Redesigning a minibinder against an aphid MULE transposase domain

The target was the MULE transposase domain-containing protein of Schizaphis graminum, possibly a single domain of it.

Target sequence: MTKIKDYNSRNMLKSLTDIENPNENVKQAVTFYLLHSMFVPTSKKVTIDDRGKKNIVKFSIKDSQNTFMVFCSTVTMVEEYITNRSQLKLPIQPFIIIVGTLLEPREIIVYFDSIKFKVFTVIRAIDLCFKIFQLFNLEYPIQSGAVWHFIQKYLYSIKTKFDKSYPNLNQIIYDLENSV

Starting binder sequence: MSFKEVIKKAADSGEGDEIISATIKLKDPELIRKAEERLEENPELFSRQPSPEALFALAAFVLGER

Predicted complex (target, then binder):
């Protein structure tokens, strides 16, 4: 029984079950991509409607996913994506680029500060991103902070007094530890 | 352990190849200085690995497998 409720993520789970013997990279990519659907974004952005009224809107699951793992169909599109992203003047943070699709990854790249690191597994991409965050004392992206803090606590067993608190993070860890 | 010793140990072990490559390629003195300071404060961060058991359990949990 799955804990994931949103339509797009459930459709991806369905597509995964249609694949006979999916390789470990596909399973890892789907696992970490869909993990974002289990963490309600707590960060908010301000939008202004056509009447000039300010509205507060939470970041979406897709916003969280876009700071973590993105997809480019070709290597040429990787350069285009990086160029467009650099014009947004976002914080310097590592993230993962999959050349191909979530279900058919051909190349896995960690991008950080104008440097591309080719890795061969999704977990190695996660590990490299995590260690870049820690080594350079970088803040996690506000959109995916809950996911990165979960990775820190659950996969690496690292907890600090400076860690942000997130709704349901401890509950998800509790559910994980009691489901196995 | 000094920064050079950490880099050499990671290069020899293979556990930190990507991290060492990142550090060398940056050539940004401020980022390198921050990395050296961080490594001196928390030397085990470089060698900590994700738990294979936790990774397996996470995949089962997210994908809905039992």
């Amino acid at each position: 029984m799955t804990k994931i409720k949103d339509y797009n993520s459930r459709n991806m789970l369905k597509s995964l079950t249609d694949i006979e013997n999916p390789n470990e990279n596909v399973k890892q990519a789907v696992t970490f991509y869909l993990l974002h659907s289990m963490f309600v974004p707590t960060s908010k952005k301000v939008t202004i409607d056509d009447r000039g009224k300010k509205n507060i809107v939470k970041f979406s699951i897709k916003d969280s996913q876009n700071t973590f793992m993105v997809f480019c169909s070709t290597v040429t599109m990787v350069e285009e994506y990086i160029t467009n992203r650099s014009q947004l003047k976002l914080p310097i943070q590592p993230f993962i680029i999959i050349v191909g699709t979530l279900l058919e990854p051909r190349e896995i790249i960690v991008y950080f500060d104008s440097i591309k690191f080719k890795v061969f597994t999704v977990i190695r991409a996660i590990d490299l991103c995590f260690k870049i965050f820690q080594l350079f004392n970088l803040e996690y992206p506000i959109q995916s902070g809950a996911v990165w803090h979960f990775i820190q606590k659950y996969l690496y067993s690292i907890k600090t007094k400076f860690d942000k608190s997130y709704p349901n993070l401890n509950q998800i860890i509790y559910d994980l530890e009691n489901s196995v | 352990m000094s920064f050079k010793e950490v880099i050499k140990k990671a290069a020899d072990s293979g556990e930190g190849d990507e991290i060492i490559s990142a550090t060398i390629k940056l050539k940004d003195p401020e980022l390198i200085r921050k990395a050296e300071e961080r490594l001196e404060e928390n030397p085990e961060l470089f060698s900590r690995q994700p738990s294979p058991e936790a990774l397996f359990a996470l995949a089962a949990f997210v994908l809905g497998e039992r």

All structures and binding effects here were computed rather than measured, and they may be mistaken.

The first variant combined K25P, F46L, L55F and A59D. The binder's Lys25 had rested on target Ile115 and its Leu55 on target Phe32 and Ile123, while its Phe46 and Ala59 only grazed target Lys131 and Thr31. Predicted binding was on a par with the starting design, which was retained. The new Phe55 also reached target Gln28, and Asp59 hydrogen-bonded to Thr31 but sat near the like charge of target Glu24. With the binder's Arg38 and Arg48 losing hydrogen bonds, gains and losses may have cancelled.

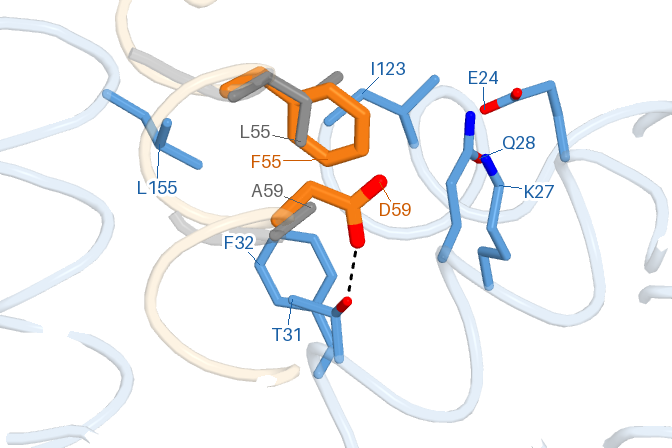
L55F and A59D near target Glu24, Thr31, Phe32 and Ile123, with old side chains gray, new ones orange and target residues blue. Each close-up shows one of several predicted models, with close polar atoms joined by dashes; the text goes by what most predictions agree on, which may be fewer bonds.

The next variant carried I19T, L45D, L58T and L63Q. On the target, Ile19 had touched Lys131; Leu45, Ile158; Leu58, Thr31, Phe32, Phe150 and Leu176; and Leu63, Leu16, Lys27 and Val30. The computed outcome was a large loss of binding, and the variant was dropped. No reliable binding arrangement emerged. Making four hydrophobic side chains polar probably removed too much nonpolar contact, though no single replacement could be blamed.

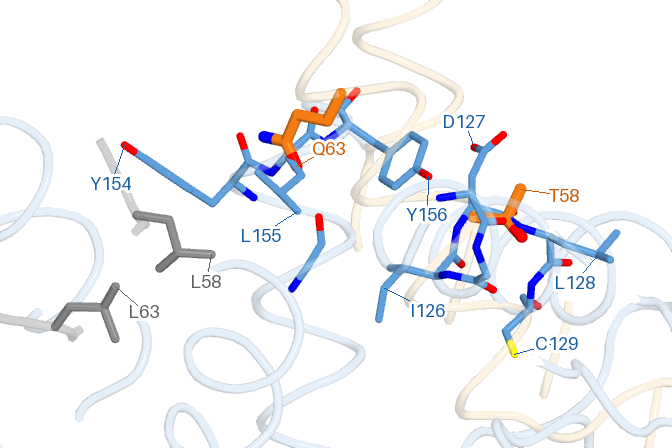
L58T and L63Q, overlaid on the earlier design's pose, with target Arg124 to Cys129 and Tyr154 to Tyr156.

E15H, L58M, L63D and G64A came next. Besides the same two leucines, they changed binder Glu15, which skimmed target Arg124, and Gly64, which skimmed target Met1 and Thr2. Against the starting design, this variant was predicted to be far worse and was set aside. Its position on the target was uncertain. Methionine is a mild substitute for leucine, so the charge of Asp63 beside target Leu16 and Val30 was a likelier culprit, but it was never tested alone.

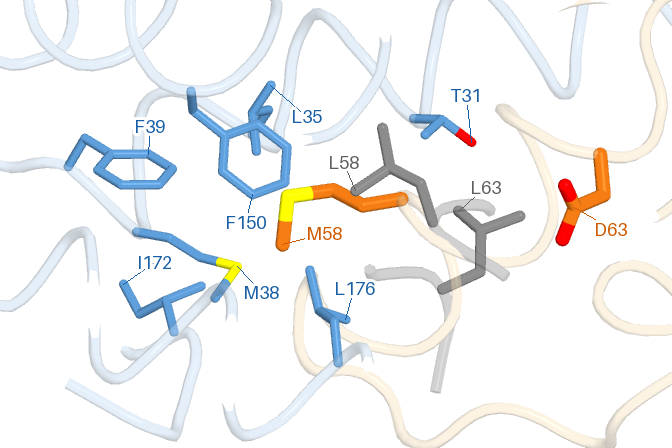
L58M and L63D with target Thr31, Leu35, Met38, Phe150 and Leu176.

Another variant joined E18Q, L26D, L55Q and L58H. Binder Glu18 had lain against target Leu128 and Leu26 against target Phe136, while Leu55 and Leu58 shared target Phe32. Modelled binding worsened greatly, so the starting design stayed. The variant found no dependable placement. Polar groups at both 55 and 58 plausibly suited the oily surface around Phe32 poorly.

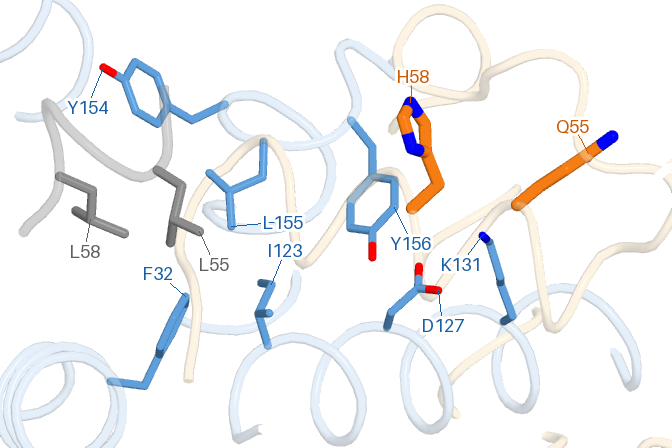
L58H and L55Q, overlaid on the earlier design's pose, with target Phe32, Ile123 and Tyr154 to Tyr156.

L26K alone changed the binder loop leucine that touched target Phe136. Under this replacement, the predicted interface became neither stronger nor weaker, and it was not adopted. Lys26 made no lasting contact with the target, suggesting that the leucine's contact had been dispensable.

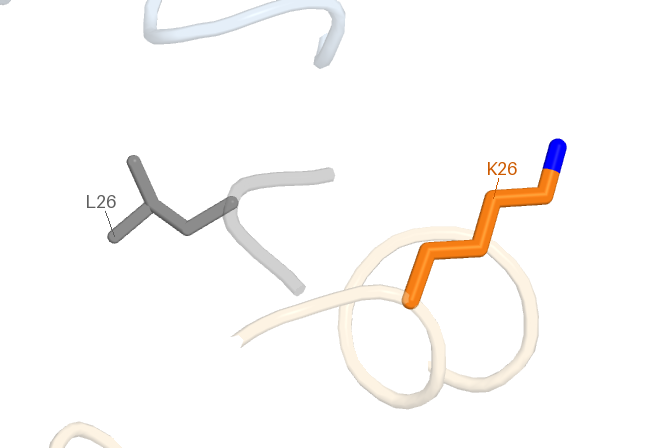
L26K, with the old binder overlaid on the new pose and no target residue near enough to draw.

L31I altered a residue in the binder's second helix that lightly touched target Asp113 and Phe136. It was expected to leave affinity intact and was not kept. Ile31 settled against Phe136, but exchanging one aliphatic side chain for another of equal size apparently added little.

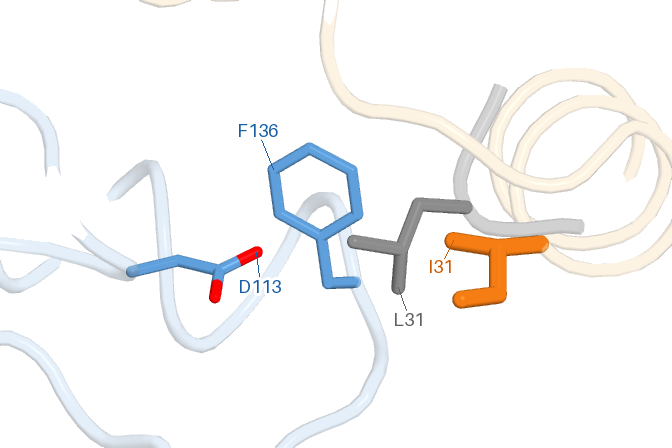
L31I beside target Asp113 and Phe136.

I19A shortened a binder loop residue that had leaned on target Lys131. The predicted result was a gain over the starting design, making this the best design so far. Ala19 only brushed target Ile115, while its neighbour Ile20 now met target Phe117, and binder Leu45 met target Gln134. The smaller side chain may have let the loop settle differently, since its own contacts did not explain the gain.

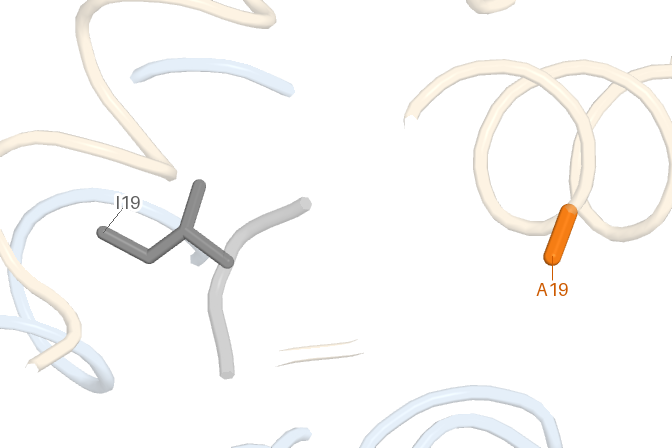
I19A, with the old binder overlaid on the new pose and no target residue near enough to draw.

On that background, A59I enlarged a residue in the binder's fourth helix that had hardly reached target Thr31. The computed outcome was a gain in binding, and the replacement was carried forward with I19A. Ile59 sat firmly against Thr31, probably filling space that alanine left open. Elsewhere, the backbone of binder Ala54 gained a hydrogen bond to target Tyr154, and binder Lys4 contacted Phe117 while Ile20 let go of it.

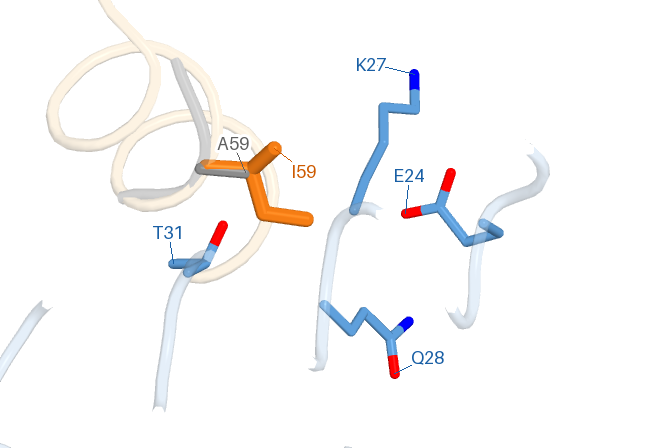
A59I among target Glu24, Lys27, Gln28 and Thr31.

K4A, Q49L, L58W and V62N were then made together. On the target, Lys4 had touched Ile115 and Phe117, Gln49 had grazed Asp127, Lys131, Leu155 and Tyr156, Leu58 had occupied its site by Phe32 and Phe150, and Val62 had touched Thr31. The prediction was far worse than for the best design so far, and the variant was discarded. No trustworthy complex was obtained. Tryptophan may have been too bulky for the leucine's site, or asparagine too polar for the valine's.

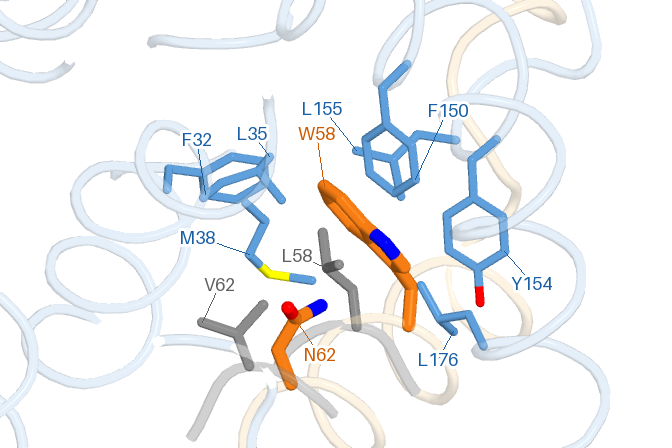
L58W and V62N, overlaid on the earlier design's pose, with target Phe32, Leu35, Met38, Phe150 and Leu176.

I7R changed a residue in the binder's first helix that nestled among target Phe112, Phe117, Ile132 and Phe136. Predicted binding worsened, and Ile7 was kept. Arg7 held no stable contact, and binder Phe3 also lost target Phe112, Ile115 and Phe136. Burying a charge in such a hydrophobic cluster is costly, which probably dislodged this end of the helix.

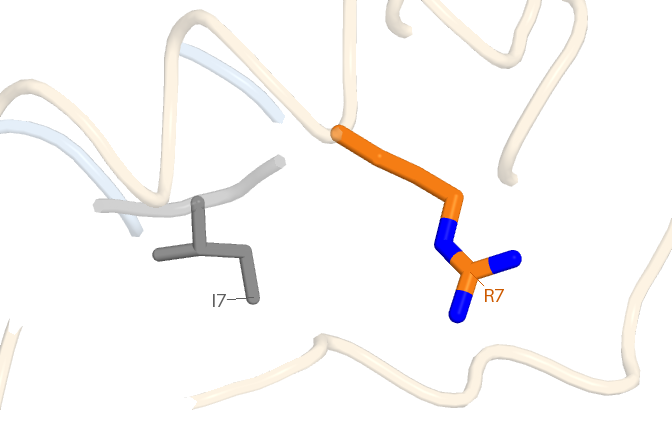
I7R, with the old binder overlaid on the new pose and no target residue near enough to draw.

E18R reversed the charge of a binder loop residue that by now had no regular contact with the target. The modelled interface grew neither stronger nor weaker, and the replacement was left out. Arg18 merely skimmed target Phe120, so its charge seemed to have no partner to act on.

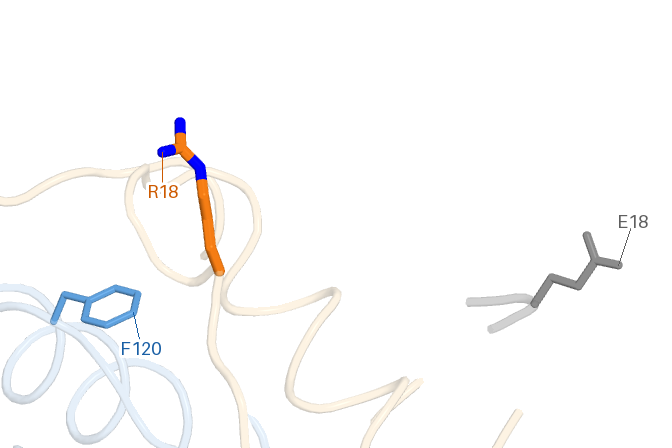
E18R near target Phe120, with the old binder overlaid on the new pose.

L55I reshaped the binder side chain lying on target Phe32 and Ile123. Affinity was expected to stay about the same, and Leu55 remained. Ile55 kept Ile123 but lost Phe32, while the binder loop gained contacts with target Ile115, Phe120 and Arg124. The position appeared to tolerate some variation in hydrophobic shape.

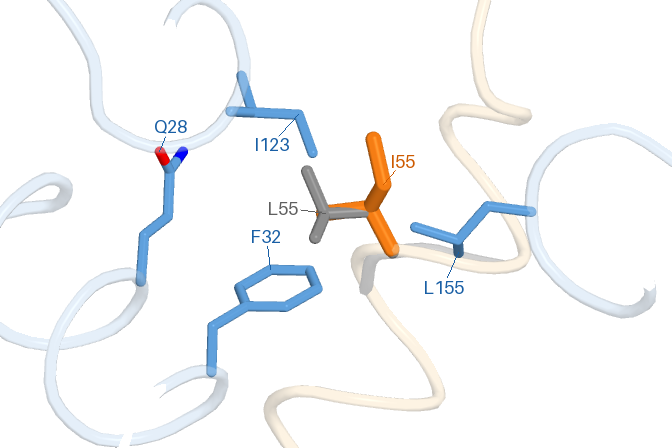
L55I with target Gln28, Phe32, Ile123 and Leu155.

I59N put a polar side chain where the binder's isoleucine met target Thr31. The predicted result was parity with the best design so far, which kept Ile59. Asn59 still lay against Thr31 and added a hydrogen bond to it. Threonine offers both a methyl and a hydroxyl group, so reaching it may have mattered more than being hydrophobic.

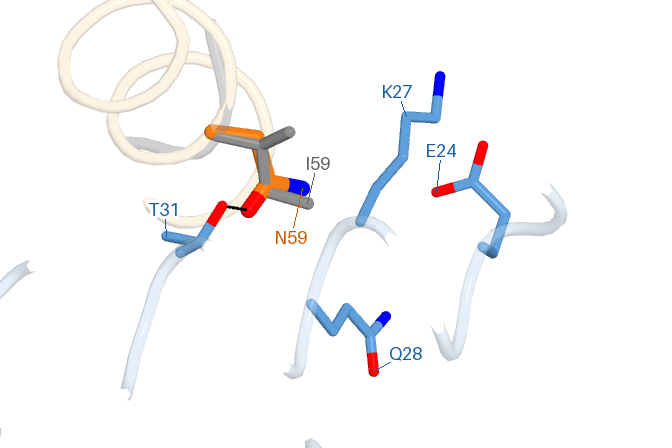
I59N among target Glu24, Lys27, Gln28 and Thr31.

K8Q removed the charge from a lysine in the binder's first helix that only just touched target Phe117. The computed outcome was no real change in binding, and the replacement was passed over. Gln8 formed no persistent contact, so neither polar side chain seemed to contribute much.

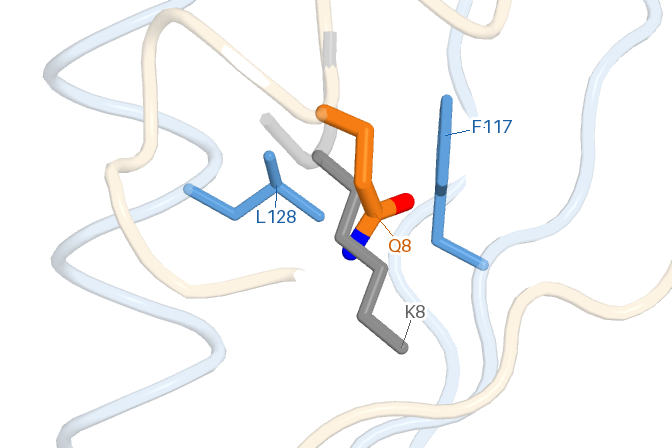
K8Q near target Phe117 and Leu128.

The following variant combined the binder replacements K8Y, A10G, A35Y and L39K. Lys8 had skimmed target Phe117, Ala10 had rested on target Leu135, Ala35 had touched Leu135 and Phe136, and Leu39 had grazed Leu135. It was predicted to bind worse than the best design so far and was rejected. Tyr8 hydrogen-bonded to target Asp127 and lay on Leu128 and Lys131, and Tyr35 kept the alanine's partners. However, Gly10 and Lys39 lost Leu135, and binder Phe3 lost its hydrophobic contacts, as with I7R. The first helix had probably shifted, perhaps helped by glycine's tendency to loosen helices.

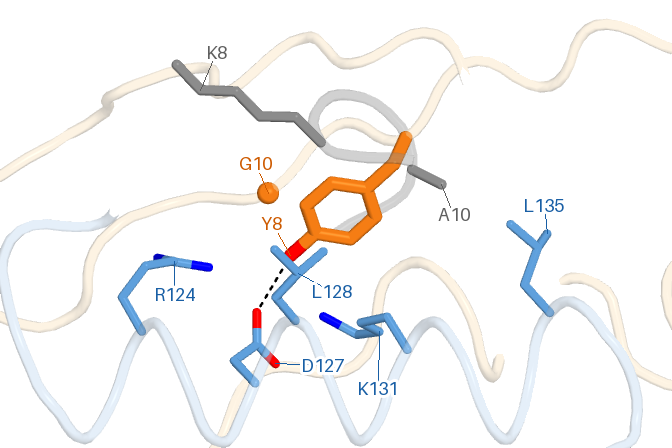
K8Y and A10G with target Arg124, Asp127, Leu128, Lys131 and Leu135.

K4A, K8M, E18R and L26K were also tried as a set. Binder Lys4 had touched target Ile115 and Phe117, Lys8 had brushed Phe117, and neither Glu18 nor Leu26 had a consistent partner. Predicted binding improved, and all four replacements were kept. Ala4 and Met8 both lay against Phe117, the backbone of Arg18 hydrogen-bonded to that of target Lys118, and Lys26 stayed free of the target. Exchanging two lysines for nonpolar residues beside an aromatic ring was a plausible source of the gain. E18R and L26K had each been neutral alone, but the contributions within this set could not be separated.

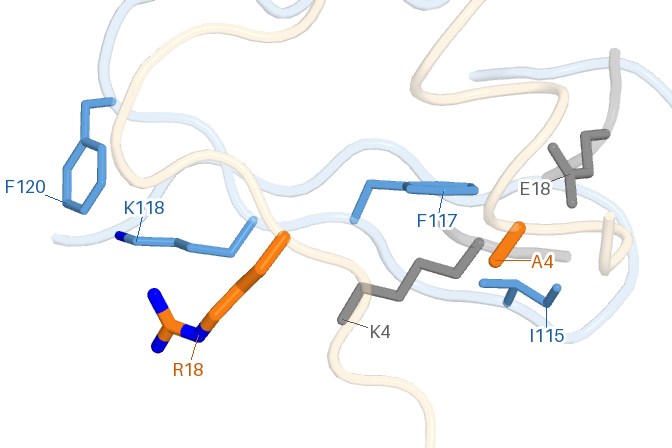
E18R and K4A with target Ile115, Phe117, Lys118 and Phe120, the old binder overlaid on the new pose.

This variant was the best design overall. It carried K4A, K8M, E18R, I19A, L26K and A59I, had a confidently modelled interface, and was predicted to bind far better than the starting design.

Final binder sequence: MSFAEVIMKAADSGEGDRAISATIKKKDPELIRKAEERLEENPELFSRQPSPEALFALIAFVLGER

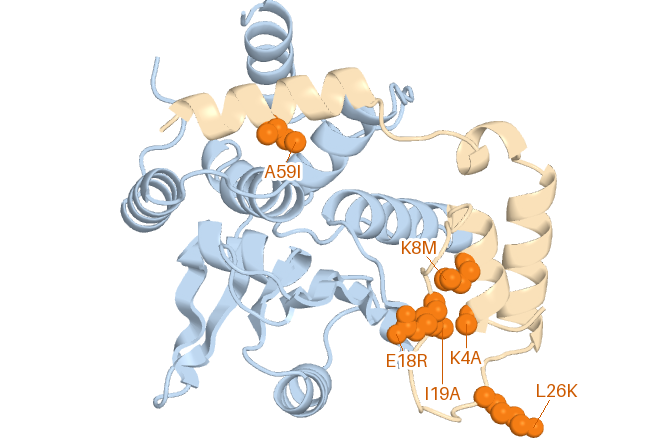
The whole final complex, with the target pale blue, the binder pale orange and side chains that differ from the start as orange spheres.

For this target, the predictions favored covering two hydrophobic surfaces. One, formed by target Phe112, Ile115, Phe117, Ile132, Leu135 and Phe136, took the binder's first helix, with aromatic Phe3, aliphatic Ile7 and nonpolar residues at 4, 8 and 10. The other, around target Thr31, Phe32, Ile123 and Phe150 and extending to Leu16, Val30 and Met38, took the fourth helix through Leu55, Leu58, Phe61, Val62 and Leu63. Binder position 59 did best with a side chain long enough to reach Thr31, whether isoleucine or asparagine.

The favored binder loop had a small residue at 19, with the backbones of residues 18, 20 and 21 hydrogen-bonded to the target strand at Lys116 and Lys118. Binder Asp17, Lys27 and Glu65 formed salt bridges with target Arg124, Asp113 and Arg10, though their value was not tested. Positions 18 and 26 tolerated a positive charge.

The predictions argued against a charge at binder position 7 and against changes that pulled Phe3 off the target. They also favored leaving Leu58 and Leu63 alone: every variant that replaced either was predicted to bind far worse, although always in company with other replacements.